# Nanobody mutations against a MoaD/ThiS family protein

The target is a MoaD/ThiS family protein from Planctomycetales.

Target sequence: MRLSFAGITIVDSVNDPAMATTFQIPKILRQYCQGQWELRLEGATVRDLLVRLNQEHPGLYRCLCDETGAVRRHINLFVNDDFLFNRQGLDTRIEAGDVVSVFQAVSGG

Starting nanobody, numbered sequentially along the chain: QVQLVESGGGSVQPGGSLRLSCVVSGYTDGVYYMGWFRQVPGKGLEWVSGISVRGGRTYYADSVKGRFTISQDNAKNTVYLQMNSLKPEDTAMYYCAAFSLDYYTQTYKTYWGKGTQVTVSS

Modelled complex:
């Protein structure tokens, strides 16, 4: 929602009409998306989000996925605190307001 | 450090039942999810079932849904996998895993047990 009195434009947006999904980035990978903690991406499935990510931030995409499009073994994705391997994997459907989080494995301690 | 010890494996005829146990010890702070995985020699690791320790939510692979039940007993620091209506294709080494999450860094660490063998005679 954005209001501007100096610009004479008033945007009466009640909700995010694009219904974009928040894509949360691990701290160490934020260098590949200009330091951003979160991205707003659109798509009906996690796979769709990754396609969009590859288009907008290919460096980040390469950190998450291999050349076949599979998620790298040290990366796990969550949709609203649920691991994707608990659901339909990359074909997991997403809805407006969902949060997709990238978690990166820590090297053995 | 988290340590996991599985038990309860063995040999059983098709249609039989087994209950696997995974006893968790050590520094368990931050463990938010526990699961069972299985592996047939020469094949990749397959996720079987999981439980969210925070909310008690349970999850199952399609291949075991309706036959297997995961549960936890917090007083004993133990996660169970009740395996009913067992089939020859359930034959595998079963591993317990614990996932420790750090939401601030968005990192995780996985702890694995040594596994317990389940054999279902064909």

All structures and binding effects described here are computed predictions, not laboratory measurements.

## The binder's CDR loops

The first mutant, Y33I+R54L+Y103F, outperforms the starting design in silico and becomes the current lead. The start has no reliable pose, whereas the mutant settles onto the target. I33 in CDR1 rests against the target's F78, D82 and F83, the binder's F103 in CDR3 meets the target's own F103, and L54 in CDR2 only grazes the target's D81. Nonpolar side chains plausibly suit this phenylalanine-rich surface, though no single mutation can be credited.

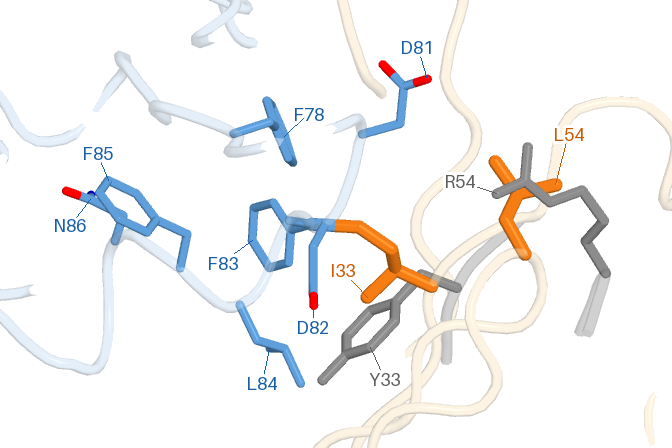
Y33I+R54L near the target's F78, D81, D82 and F83, with old side chains gray, new ones orange and target residues blue. Each close-up shows one of several predicted models, with close polar atoms joined by dashes; only those that persist from model to model count as bonds in the text.

With Q106F+T107S+Y108K, predicted affinity is far lower, and no dependable pose remains. In the current lead, this stretch of CDR3 pairs with the target much as neighboring β-strands do: the backbone of Q106 hydrogen-bonds to the target's Q104, and that of Y108 to Q104 and V106. T107 leans on V106, while Y108 covers the target's N76, F103, Q104 and A105. Changing the side chains together may destabilize that pairing.

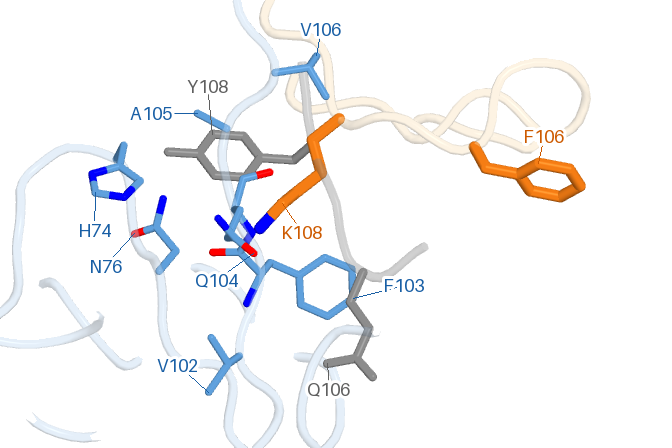
Y108K+Q106F laid onto the lead's pose, beside the target's N76 and V102 through V106.

G55L+Y59N, in CDR2, ranks better and is carried forward. L55 reaches the target's D81, where glycine made no lasting contact. Position 59 trades tyrosine's contact with the target's D82 for asparagine hydrogen bonds to the backbone of N86 and R87. Either gain could offset the accompanying loss of contact between the binder's Q106 and the target's F103.

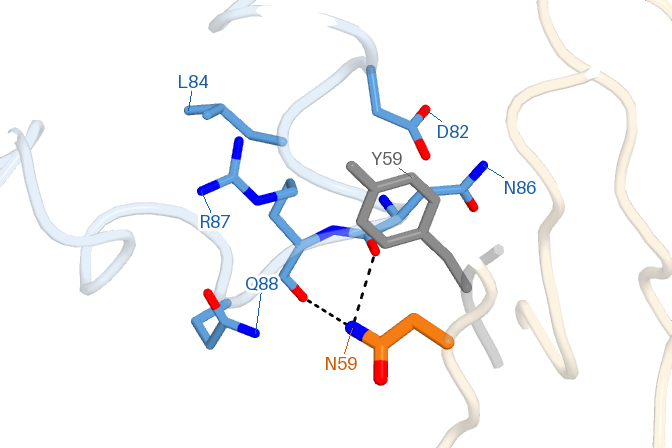
Y59N near the target's D82, N86 and R87.

## CDR3 and neighboring CDR2 positions

The calculation strongly disfavors N59Y+F99E+Q106P, which yields no trustworthy pose. Tyrosine at 59 was compatible with binding in the earlier model, so suspicion falls on the other mutations. Glutamate puts a charge where F99 lay against the target's F83 and F85, and proline lacks both glutamine's side-chain amide and a backbone NH for strand pairing.

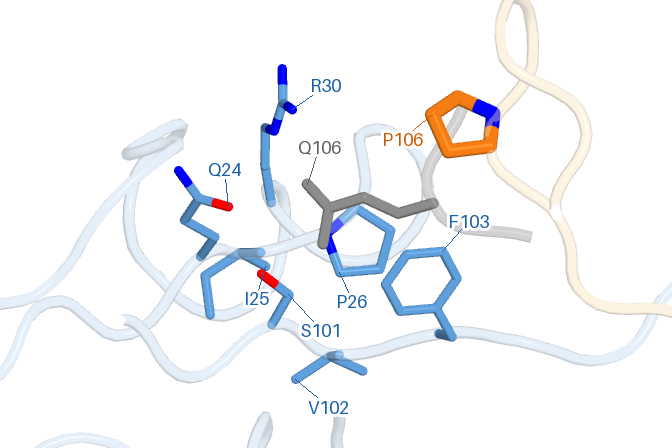
Q106P laid onto the lead's pose, near the target's Q24, P26 and V102.

L101V+D102L+Y108D underperforms badly in silico, leaving the binder's placement uncertain. L101 normally nestles among the target's F78, F83 and F103, which valine may be too short to reach, while D102 hardly engages the target. Aspartate at 108 replaces a ring that both hydrogen-bonds to the target's N76 and lies against F83 and F103, and a charge is probably costly there.

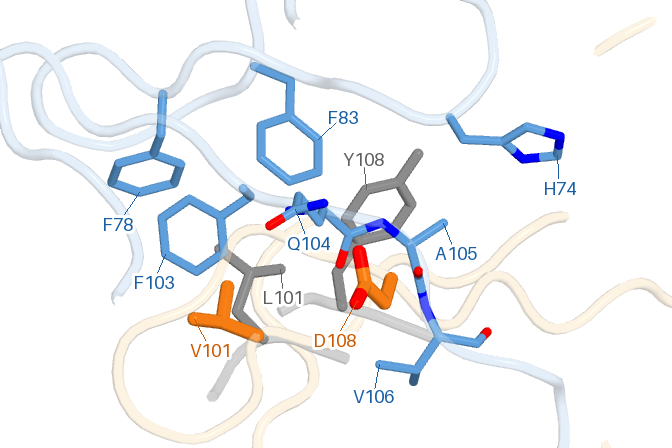
Y108D+L101V laid onto the lead's pose, near the target's F78, F83 and F103.

Q106F alone is predicted to impair binding. Phenylalanine keeps the backbone pairing with the target's Q104 and the packing on Q24 and P26, and even adds contact with S101 and F103. However, it cannot reproduce glutamine's side-chain hydrogen bonds to the backbone of Q24 and V102, and the extra packing apparently does not make up for them.

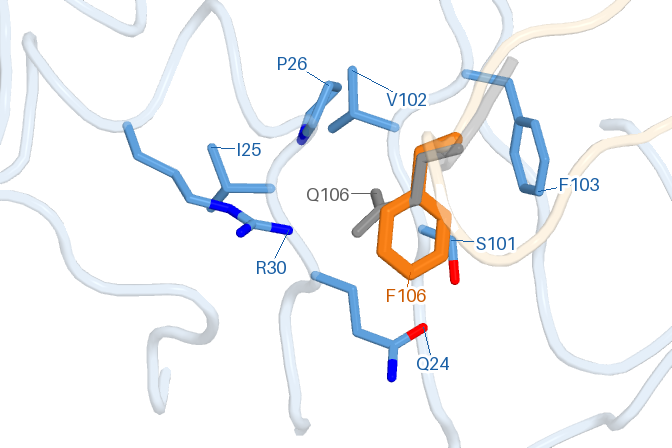
Q106F near the target's Q24, P26, V102 and F103, with the old binder laid onto the new pose.

F99D+Y108K+K109I ranks far worse and cannot be placed with confidence. Charges replace the rings of F99 and Y108, both of which touch the target's F83, and K109 no longer lies against the target's V106 as it does in the lead. Stripping aromatic partners from a hydrophobic patch is a likely cause.

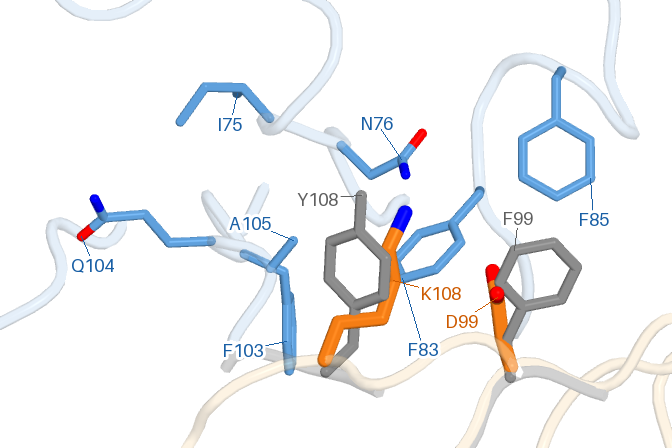
Y108K+F99D laid onto the lead's pose, near the target's N76, F83, F85 and F103.

For N59S+T105I+Y108W, predicted affinity is much lower, again without a reliable pose. Tryptophan is aromatic, but it is bulkier than tyrosine and lacks the hydroxyl suited to the target's N76. Serine may also fall short of the backbone that N59 reaches, while T105 only brushes the target's P26. These effects cannot be separated.

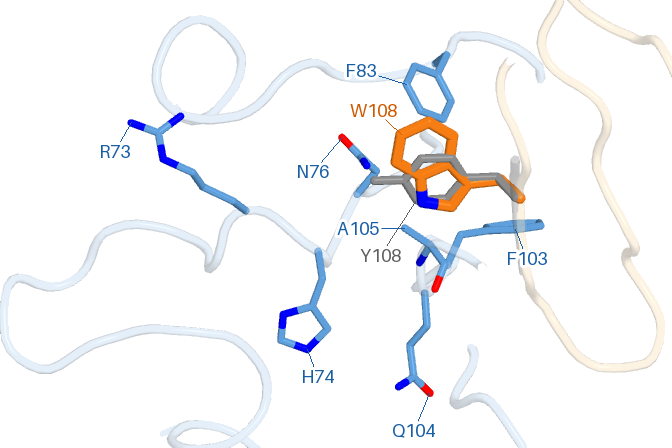
Y108W near the target's N76, F83 and F103.

I51Y+L101Y is heavily disfavored by the calculation, and the pose becomes uncertain. I51 makes only glancing contact with the target's N86, but L101 sits among its F78, F83 and F103. A larger ring with a polar tip may not fit there, although tyrosine at 51 could instead disturb the binder itself.

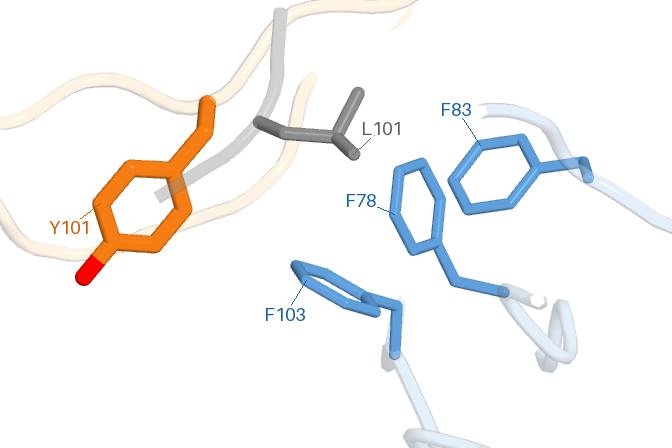
L101Y laid onto the lead's pose, among the target's F78, F83 and F103.

Q106W underperforms the current lead by a wide margin in silico. Like phenylalanine, tryptophan preserves the pairing with the target's Q104 and rests on Q24, P26 and F103, yet loses the side-chain hydrogen bonds to the backbone of Q24 and V102. This again suggests that those bonds matter more than added surface.

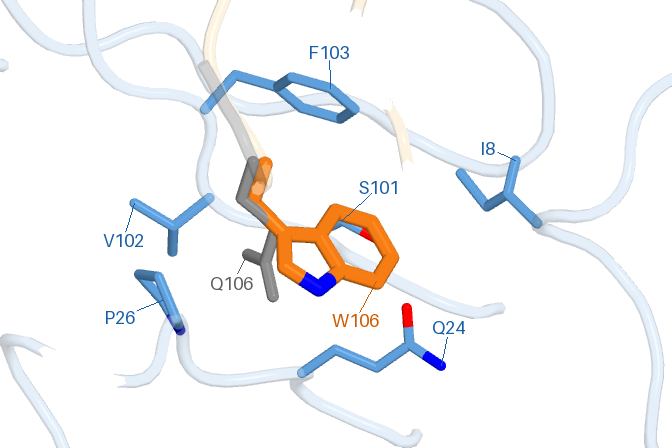
Q106W near the target's Q24, P26, V102 and F103, with the old binder laid onto the new pose.

## CDR2 together with CDR3

I51T+R57K+F103L ranks worse. K57 retains arginine's salt bridge to the target's D81 and avoids its close approach to the positively charged R87, and CDR3 gains contacts with the target's K27. However, L103 keeps only the target's F103 and loses F78, and T51 makes no lasting contact. The binder's I33 also loses D82, and N59 gives up its hydrogen bonds to the target backbone. The losses seem to outweigh the gains.

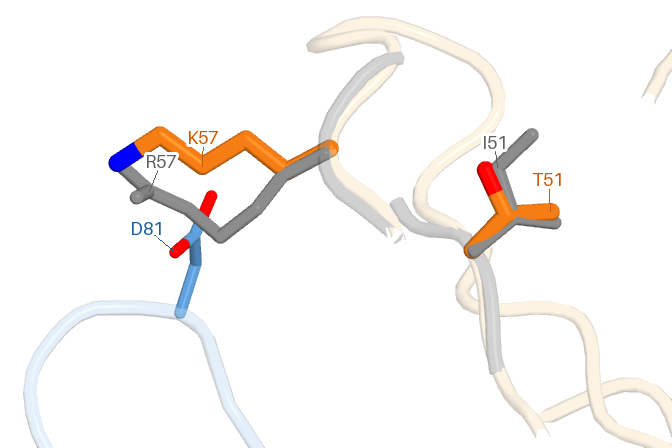
R57K+I51T near the target's D81, with the old binder laid onto the new pose.

I51L+L55R+Y108G is predicted to impair binding severely and gives no credible pose. Arginine at 55 might be expected to suit the target's D81, and the swap at 51 is conservative. Glycine, though, removes the entire Y108 side chain and loosens a backbone that pairs with the target, which could mask any benefit.

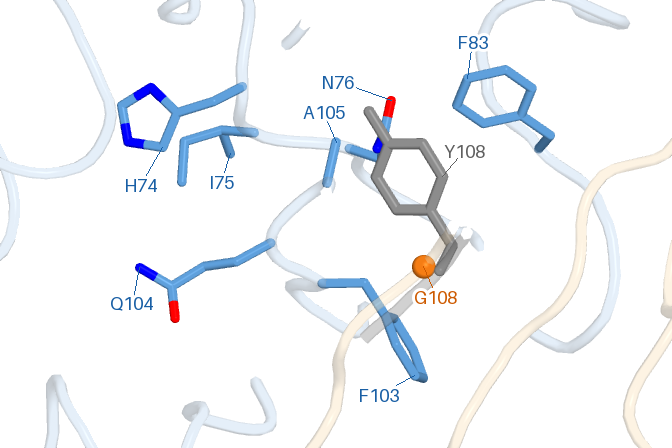
Y108G near the target's N76, F83, F103 and Q104.

Predicted affinity is far lower with Q106M. Methionine is close to glutamine in size, keeps the pairing with the target's Q104, and touches Q24, I25, P26, S101 and V102. Bulk is therefore an unlikely explanation; what it shares with phenylalanine and tryptophan is the loss of glutamine's side-chain hydrogen bonds. The contacts do not explain why phenylalanine suffers least.

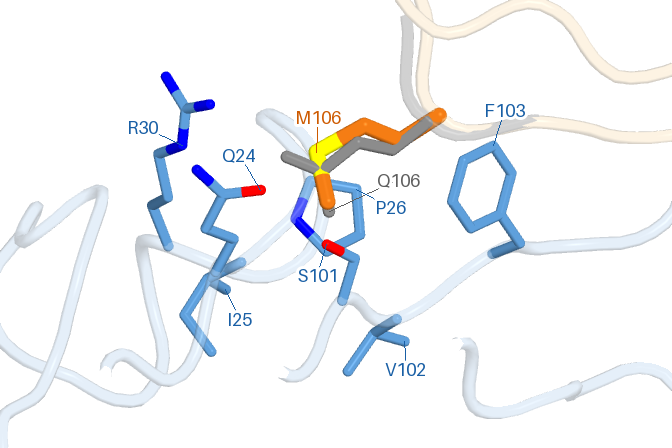
Q106M near the target's Q24, I25, P26 and V102.

## CDR1, CDR2 and the base of CDR3

Y32H is favored by the calculation and becomes the current lead. Tyrosine had no persistent contact, whereas histidine lies against the target's F78 and hydrogen-bonds to D81. A compact polar ring seems well matched to a spot where an aromatic and an acidic residue meet. The gain comes even though the binder's R57 loses its salt bridge to D81, along with its unfavorable proximity to R87, and N59 loses its hydrogen bond to N86.

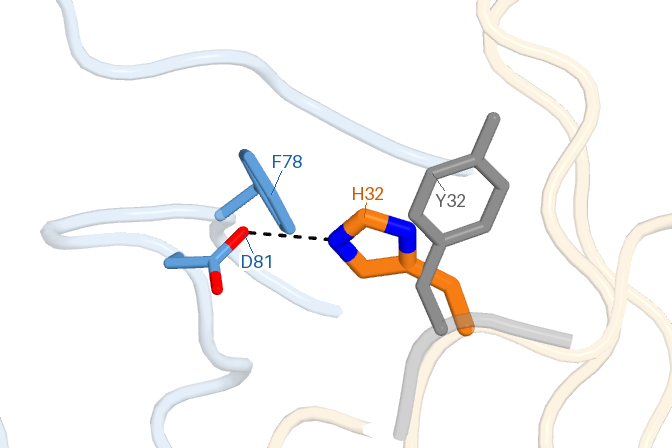
Y32H beside the target's F78 and D81.

S52T+F99L ranks much worse. S52 hydrogen-bonds to the target's D81, but threonine instead rests against D82. L99 keeps the target's F83 but loses F85, as does the binder's I33, and H32 loses both F78 and D81. These conservative-looking mutations appear to unsettle neighboring contacts, though their individual shares are unknown.

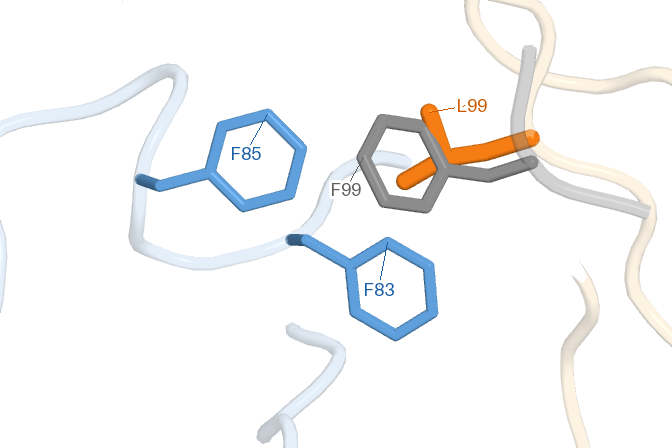
F99L beside the target's F83 and F85.

L55F leaves predicted affinity essentially unchanged and is not carried forward. Phenylalanine rests on the target's D81 just as leucine does. Around it, H32 loses its hydrogen bond to D81, S52 switches to that residue's backbone, R57 regains its salt bridge, and Y108 reaches the target's H74. These shifts seem to cancel out.

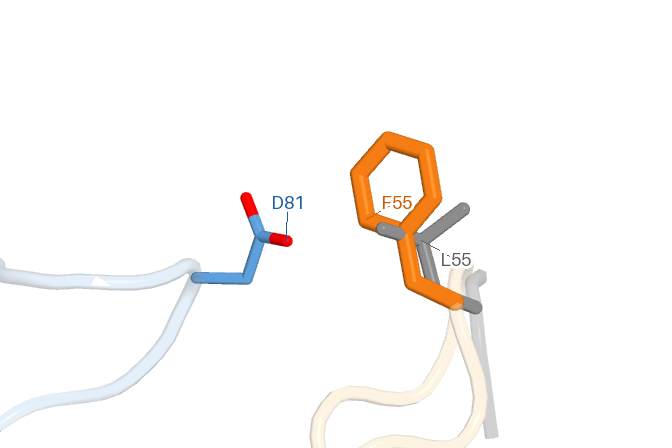
L55F beside the target's D81.

## The whole interface

The best design carries Y32H+Y33I+R54L+G55L+Y59N+Y103F. It far outperforms the start in silico and has a confidently predicted interface.

Final sequence: QVQLVESGGGSVQPGGSLRLSCVVSGYTDGVHIMGWFRQVPGKGLEWVSGISVLLGRTNYADSVKGRFTISQDNAKNTVYLQMNSLKPEDTAMYYCAAFSLDFYTQTYKTYWGKGTQVTVSS

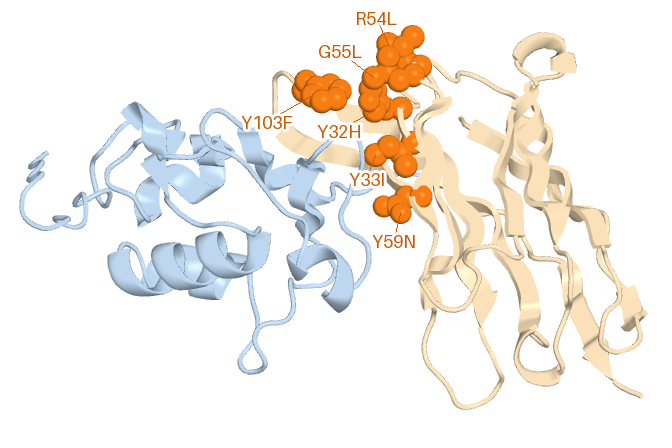
The final complex, with the target pale blue, the binder pale orange and side chains that differ from the start as orange spheres.

The predictions favor a binder that covers the target's F78, F83, F85 and F103 with nonpolar side chains. I33, F99, L101 and the binder's F103 do this, helped by framework residues F37 and W47 on F85. Mutants that put a charge at 99, or resize 99, 101 or 103, all rank worse, though each carries other mutations too.

The models also favor CDR3 pairing with the target's backbone at Q104 and V106. Glutamine at 106 is the best-supported preference, probably because its amide bonds to the backbone of Q24 and V102, so hydrophobic replacements are best avoided. Tyrosine at 108 combines aromatic packing with a hydrogen bond to the target's N76, and every mutant replacing it loses the pose, although it is never changed alone.

Around the target's D81, the predictions favor compact hydrogen-bonding partners, histidine at 32 and, less certainly, serine at 52, while position 55 accepts either leucine or phenylalanine. Overall, they reward nonpolar packing on the phenylalanine patch and disfavor trading the surrounding hydrogen bonds for more hydrophobic contact.